A site built largely from β-strands poses a double chemical problem: a binder must satisfy any exposed backbone amides and carbonyls it covers, while also fitting the mixture of nonpolar and charged side chains around them. The target here, a DUF4286 family protein from Bacteroidales (possibly a single domain of it), offers such a site to an 82-residue minibinder. All structures and effects on binding below are computed, plausible guesses rather than measurements.

Target sequence: MIILNTSFHVHVSLDEHFKTWVRNVYIPEALASGKLASPRFAALLIEVQEDCVSYAVSFEAATAEDAVEWHDNIGARLRAILHQRFGEGVVFFTTYMENLSLK

Starting binder sequence: SLERVKVEIPSEGSLPYQITQLRVAIKFTGYMIEDFEEMEREAAERGDEEFAREIREMVEQLREARAELRARLAEVEARAAQ

The two are predicted to dock like this:
């Protein structure tokens, strides 16, 4: 099982519009594929620049292949929409992680 | 070794955008390394050696990813200076 996480670094002036887009567009569109599940949307409590906030939006995928396929297809379209709407005021990158067992 | 983590940044957008993106990713990767190193230490202290080993492998791969991101940043910065 793979965690597909996208970290967003958002200028404070765009914060409310960005959160609305994540809730109403990004997450619903991501889940519509059927390849991603277990959405999480969290604010990151880390050291960032004064004028920015950071978020993580993550999903679980059964395989790395499912995660990469989504990222390269639907994800690419969603990132293009993000860039068109928010420009350089939102910066992001994606991390794929194996879900480690807890014992 | 088994791939446990991969950081993905497409080469898209303006050079200034890519530079910002790479710098942010390097900083976040550094924070993840610190967090996982703390988790590794705690797992070892409680005797969970299998979990500690798995975290250590994750940390090694994060350090490798950070080195790659730093190399890409240097390349993009060089292009931006031309």
């Amino acid at each position: 099982m793979i965690i597909l996480n996208t970290s967003f670094h958002v200028h404070v002036s765009l914060d409310e519009h960005f959160k609305t887009w994540v809730r109403n567009v990004y997450i619903p569109e991501a889940l519509a594929s059927g390849k991603l599940a277990s959405p999480r949307f969290a604010a990151l409590l880390i050291e960032v620049q004064e004028d920015c906030v950071s978020y993580a939006v993550s999903f679980e995928a059964a395989t790395a292949e499912d995660a990469v396929e989504w990222h390269d297809n639907i994800g690419a379209r969603l990132r293009a929409i993000l860039h068109q709407r928010f420009g350089e005021g939102v910066v992001f990158f994606t991390t794929y992680m194996e879900n480690l067992s807890l014992k | 070794s088994l791939e446990r983590v991969k950081v993905e940044i497409p080469s898209e957008g303006s050079l200034p955008y890519q530079i910002t993106q790479l710098r942010v990713a390097i900083k976040f990767t550094g924070y993840m390394i610190e967090d996982f190193e703390e988790m590794e230490r705690e797992a070892a202290e409680r005797g969970d050696e299998e979990f500690a080993r798995e975290i250590r492998e994750m940390v090694e791969q994060l350090r490798e990813a950070r080195a790659e991101l730093r190399a890409r940043l240097a390349e993009v910065e060089a292009r931006a200076a031309q």

Each round mutates the incumbent, the best binder so far, and is judged against it.

The first round changes Tyr17 to Leu and Glu54 to Met. Tyr17, in the binder's first helix, rests on target Glu88 and Val91 and hydrogen-bonds to the backbone of target Val90; Glu54, in the second helix, touches target Leu100. So mutated, the binder is predicted to bind less strongly. No reliable complex emerges. Leucine cannot supply a side-chain hydrogen bond, which may matter, but either mutation could be responsible.

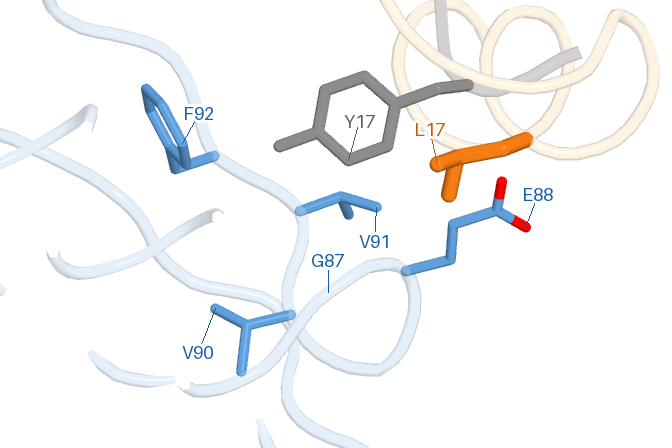
Tyr17 to Leu, with the old side chain gray, the new one orange, and target residues including Glu88, Val90 and Val91 blue. Throughout, dashed lines are the polar contacts of just the one model drawn; the discussion ignores those that don't recur across predictions.

The second round takes Val7 to Leu and Ile9 to Met. Val7, on the binder's strand, grazes target Phe93, Thr94 and Thr95, while Ile9, in the following loop, leans on that same phenylalanine. In the model, this mutant looks like a step backward. Its placement is uncertain; perhaps longer side chains fit poorly beside the paired strands.

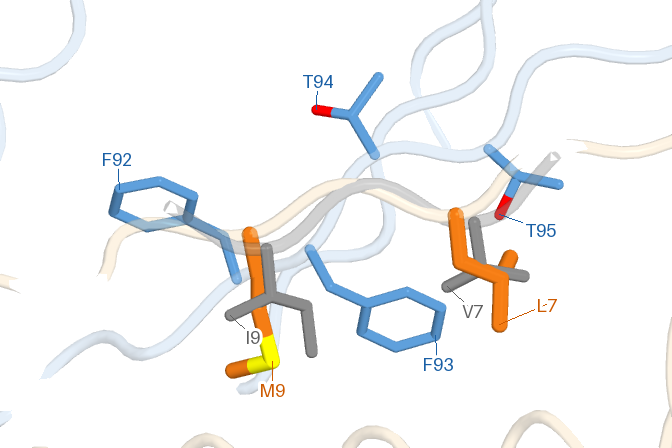
Val7 to Leu and Ile9 to Met, beside target Phe92 through Thr95.

Next come Tyr17 to Arg and Ile55 to Val. The tyrosine contacts target Glu88, Val90 and Val91, whereas Ile55, in the second helix, only brushes target Leu100. Applied to the incumbent, the pair favors predicted binding, and both mutations are carried forward. Arg17 forms a salt bridge with target Glu88, lies against target His83 and hydrogen-bonds to the target backbone at Gly87 and Val90. Val55 remains peripheral. Charge pairing is an attractive explanation, although the valine's contribution cannot be separated from it.

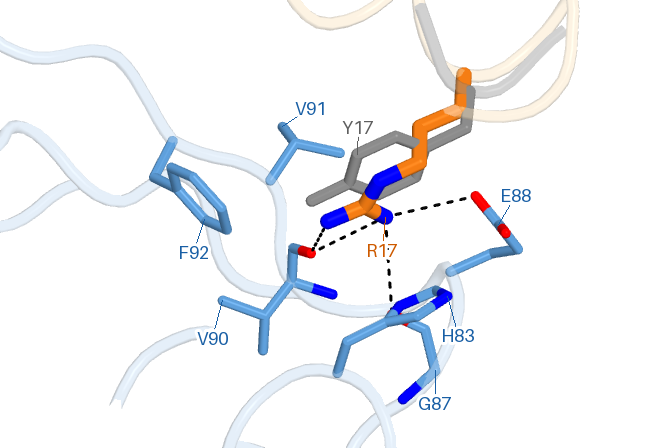
Tyr17 to Arg, near target His83, Gly87, Glu88 and Val90.

The fourth round combines Arg4 to His with Phe36 to Trp. Arg4, just before the binder's strand, holds target Glu98 through both a backbone hydrogen bond and a salt bridge; Phe36, in the first helix, has no consistent partner. With these mutations, the binder is expected to bind more weakly. The model settles on no clear arrangement. Histidine, shorter and mostly neutral, would probably forfeit the salt bridge, though the bulky tryptophan may also contribute.

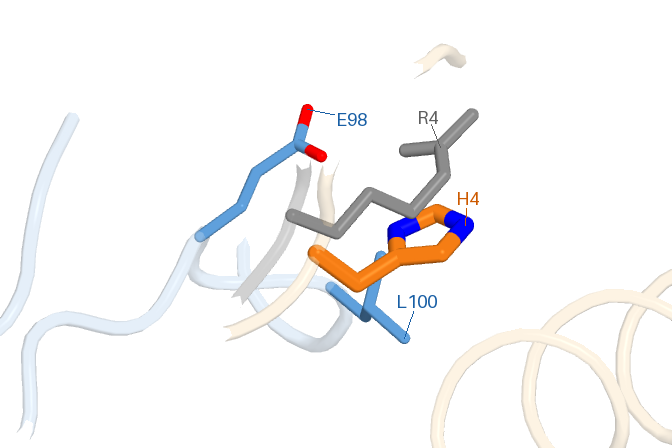
Arg4 to His, beside target Glu98 and Leu100.

Round five changes Lys6 to Arg and Met32 to Leu. Lys6, on the strand, pairs its backbone with target Tyr96 and lies against that residue; Met32, in the first helix, skims target Thr95 and Met97. The mutant looks like a setback in predicted binding. Arg6 preserves the lysine's contacts, while Leu32 makes no lasting contact. Suspicion therefore falls on leucine's shorter reach, without proof.

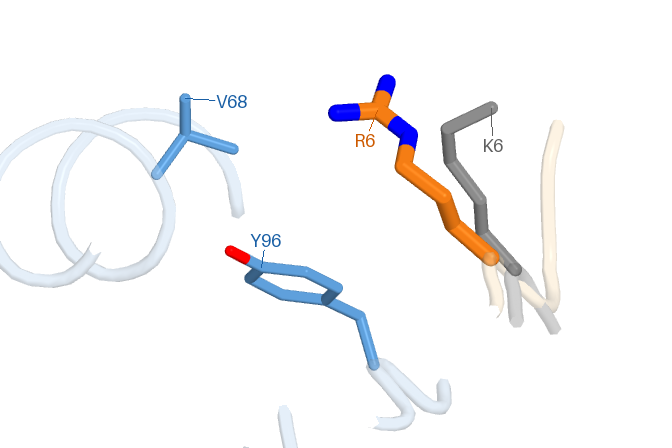
Lys6 to Arg, near target Val68 and Tyr96.

Round six alters neighboring strand positions, Lys6 to Phe and Val7 to Asn. In the incumbent, these rest on target Tyr96 and Phe93, respectively. Together the mutations strongly disfavor modelled binding, and no dependable pose remains. Asparagine is a poorer strand former than valine and a polar neighbor for an aromatic ring, but losing the lysine's charge could matter as well.

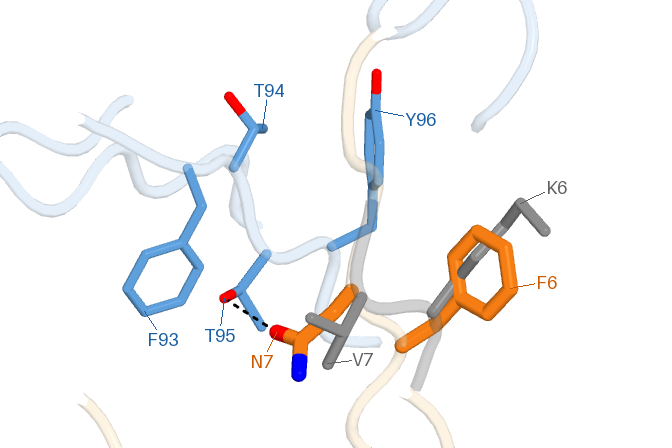
Lys6 to Phe and Val7 to Asn, along target Phe93 through Tyr96.

The seventh round changes only Val24 to Asp, where the first helix meets target His9 and Phe93. This binder is predicted to bind far less strongly. It cannot be placed with confidence, and the likely reason is the cost of stripping water from a carboxylate where a nonpolar side chain sat.

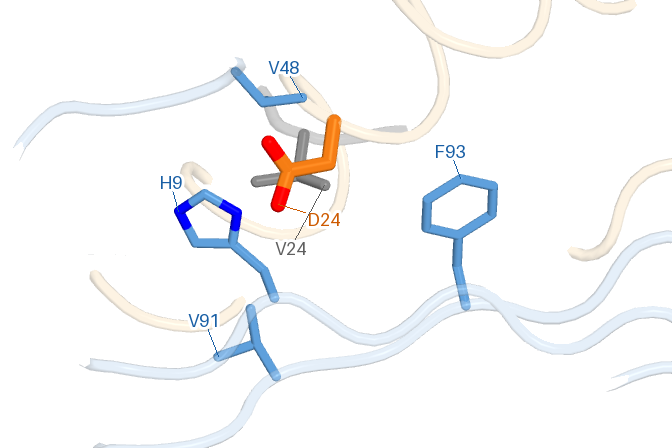
Val24 to Asp, among target His9, Val48, Val91 and Phe93.

The eighth round shortens Gln21 to Asn. From the first helix, the glutamine lies on target Val91 and hydrogen-bonds to the backbone of target Phe92. Computationally, the mutant looks like a large step backward. There is no trustworthy complex to inspect, but because both residues carry an amide, the result suggests that reaching the target backbone requires glutamine's extra methylene.

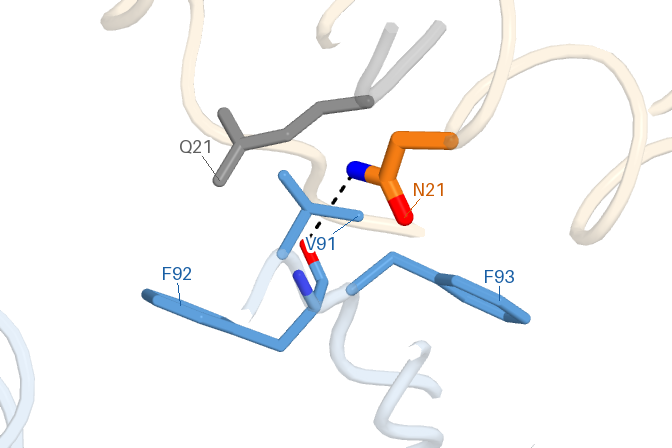
Gln21 to Asn, beside target Val91, Phe92 and Phe93.

Round nine reverses a charge, Lys6 to Glu, at the strand position paired with target Tyr96. The mutation heavily disfavors predicted binding and leaves the binder's position unresolved. Glutamate could in principle make the same backbone hydrogen bond, so the side chain is probably at fault: a carboxylate suits an aromatic face less well than a long cationic group does.

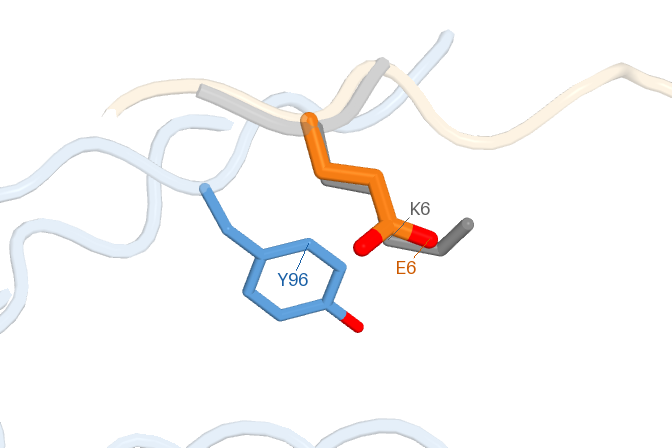
Lys6 to Glu, beside target Tyr96.

Round ten changes Phe51 to Val and Glu54 to Gln in the second helix. Both original residues touch target Leu100; the phenylalanine also reaches target Leu102, and the glutamate forms a salt bridge with target Lys103. The mutated binder is expected to bind less tightly. Val51 merely grazes target Ser101, and Gln54 keeps the leucine contact without the salt bridge. Lost nonpolar contact, lost charge pairing or both could explain the decline.

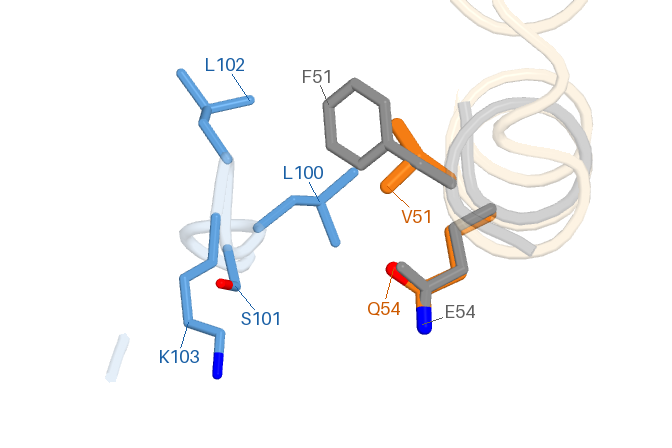
Phe51 to Val and Glu54 to Gln, near target Leu100 through Lys103.

The eleventh round pairs Lys6 to Arg with Phe28 to Val. The lysine lies on target Tyr96, and Phe28 projects from the first helix against target Ser7, Leu44, Val48, Ser54 and Phe93. This mutant looks like a large improvement in predicted binding and becomes the incumbent. Arg6 retains the lysine's contacts. Val28 touches only target Phe93, while binder Val24 trades that ring for target Val48 and binder Met32 settles onto target Met97. The smaller side chain may let the helix seat better. Since Arg6 also appeared in a weaker variant, valine is the likelier cause, though neither is tested alone.

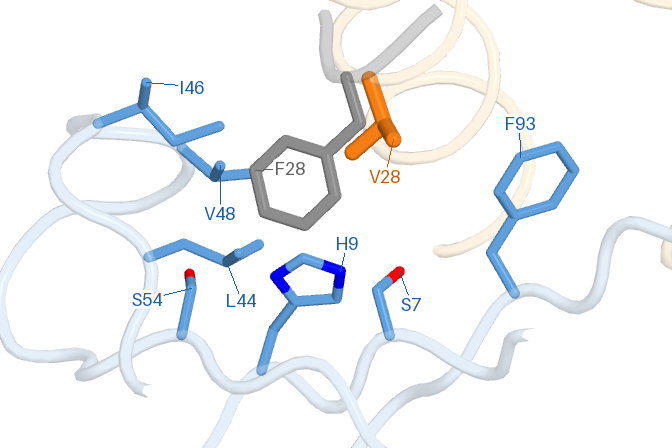
Phe28 to Val, among target Ser7, Leu44, Val48, Ser54 and Phe93.

The twelfth round takes Arg4 to Trp and Val24 to Gln. Arg4 pairs with target Glu98, although it sits near the like charge of target Lys103; Val24 now touches target His9, Val48 and Gln49. Applied to the incumbent, these mutations sharply disfavor computed binding. No convincing pose is found. Removing a salt bridge and making position 24 polar are both plausible causes, consistent with earlier rounds.

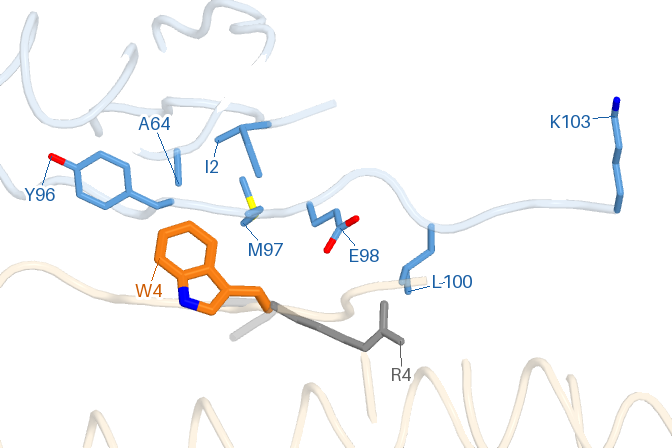
Arg4 to Trp, near target Tyr96, Glu98, Leu100 and Lys103.

Round thirteen changes Ser11 to Asp, at a binder loop position with no persistent target contact. The resulting binder is predicted to bind much less strongly. Asp11 likewise finds no partner, but contacts shift elsewhere: binder Ile9 and Pro10 meet target Phe93 and Phe92, while binder Glu8 and Phe36 lose their packing against target Thr94 and Met97. The loop may rearrange, but these contacts do not explain so large a loss.

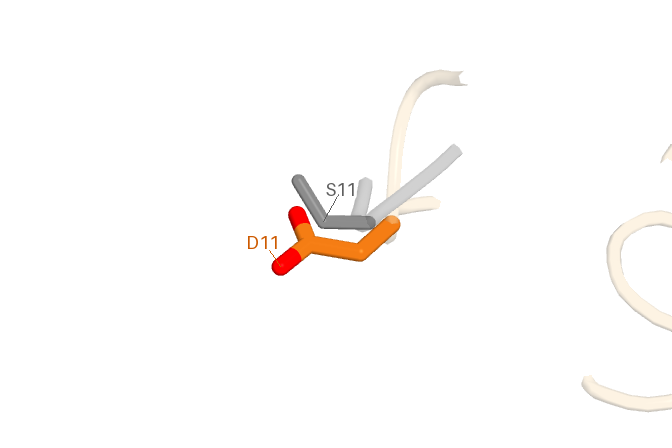
Ser11 to Asp, with no target residue close enough to draw.

Round fourteen returns Arg17 to Tyr. The arginine currently touches target His83, pairs with target Glu88 and hydrogen-bonds to the backbone of target Val90. In the prediction, the mutant looks like a major improvement, and it is carried forward. Tyr17 keeps the backbone bond and covers target Glu88 and Val91. Binder Ser14 and Gln21 regain hydrogen bonds to target Glu88 and the target Phe92 backbone, respectively. The ring seems to organize this patch better than arginine does, so the third round's gain may have come from Val55 or depended on the earlier sequence.

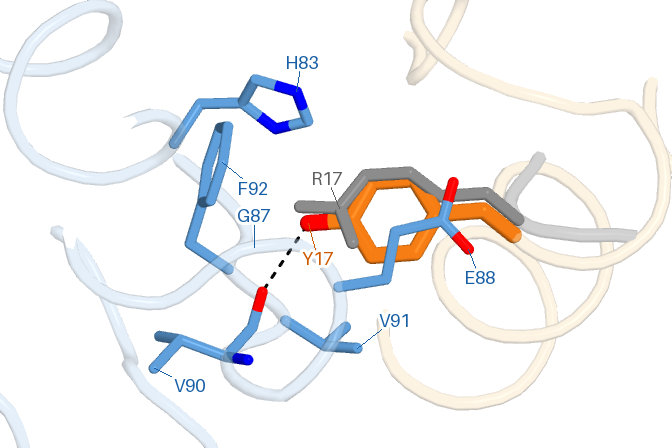
Arg17 to Tyr, near target His83, Glu88, Val90 and Val91.

The fifteenth round combines Arg4 to Met with Phe51 to Leu, replacing the salt-bridge partner of target Glu98 and a ring resting on target Leu100. The pair greatly disfavors modelled binding. Met4 keeps the backbone bond and packing but not the salt bridge, and Leu51 still reaches the target leucine. Binder Met32 and Phe36 also lose contact with target Thr95 and Met97, respectively. The missing charge is a reasonable suspect, although the smaller residue at 51 may share the blame.

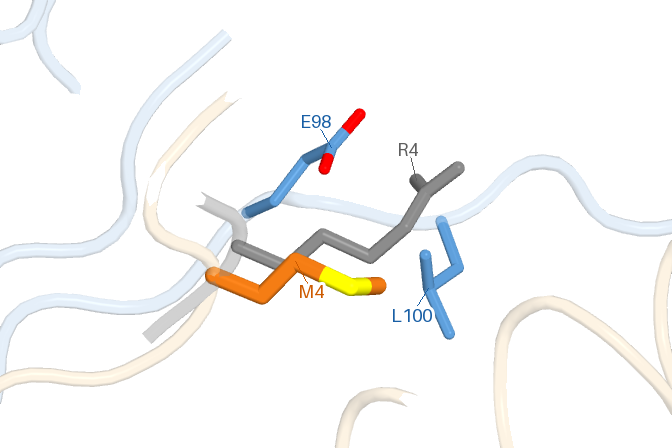
Arg4 to Met, beside target Glu98 and Leu100.

The sixteenth round changes Arg6 to Glu and Met32 to Arg. Arg6 lies along target Tyr96, and Met32 now sits against target Thr95 and Met97. With both mutations, the binder is expected to bind far more weakly. Its docking is uncertain. Glutamate at position 6 was already unfavorable alone, and placing a charge against the target's methionine may add a further penalty.

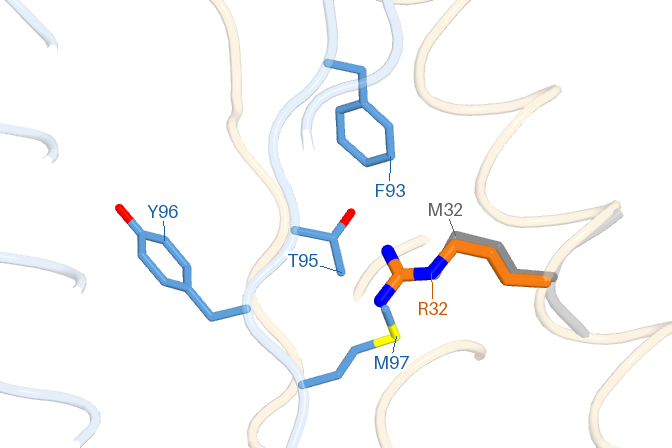
Met32 to Arg, laid onto the incumbent's pose near target Phe93, Thr95 and Met97.

Round seventeen takes Glu8 to Asp and Tyr31 to Met. Glu8, just past the binder's strand, touches target His71, Thr94 and Tyr96, hydrogen-bonding to the threonine's backbone and to that tyrosine; Tyr31, in the first helix, rests on target Ile46. The mutant looks like a substantial step backward in computed binding. Asp8 keeps the backbone bond and gains a hydrogen bond to target His71, but loses its packing and the bond to target Tyr96. Met31 still touches the target isoleucine. Aspartate's shorter reach may be responsible, though the two mutations are not separated.

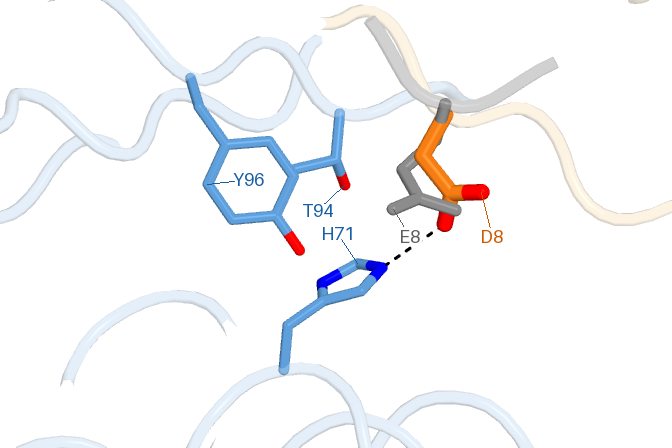
Glu8 to Asp, near target His71, Thr94 and Tyr96.

The best design overall is the incumbent from round fourteen, predicted to bind far better than the start. It carries Lys6 to Arg, Phe28 to Val and Ile55 to Val, with the original tyrosine at position 17.

Its sequence is: SLERVRVEIPSEGSLPYQITQLRVAIKVTGYMIEDFEEMEREAAERGDEEFAREVREMVEQLREARAELRARLAEVEARAAQ

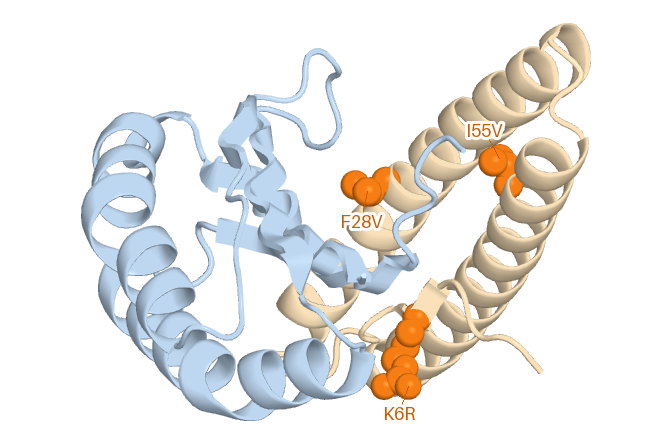
The whole final complex, with the target pale blue, the binder pale orange, and side chains that differ from the start as orange spheres.

The predictions favor a binder that pairs its backbone with target Thr94, Tyr96 and Glu98 and reinforces that pairing with long side chains: arginine at binder position 4 for the salt bridge, arginine or lysine at 6, and glutamate at 8. On the first helix, they favor Tyr17 and Gln21 reaching the target backbone, compact nonpolar valines at 24 and 28, and Met32 against target Thr95 and Met97. On the second helix, binder Phe51 and Glu54 cover target Leu100, with the glutamate also pairing with target Lys103.

The clearest things to avoid, because single mutations show them, are acidic residues at binder positions 6, 11 and 24, a shortened amide at 21, and arginine in place of Tyr17 in the final sequence. Paired mutations argue more tentatively against removing the charge at 4, making 7 polar, shortening 8 or 51, replacing Met32, or keeping a bulky ring at 28, however much of the target that ring appears to touch.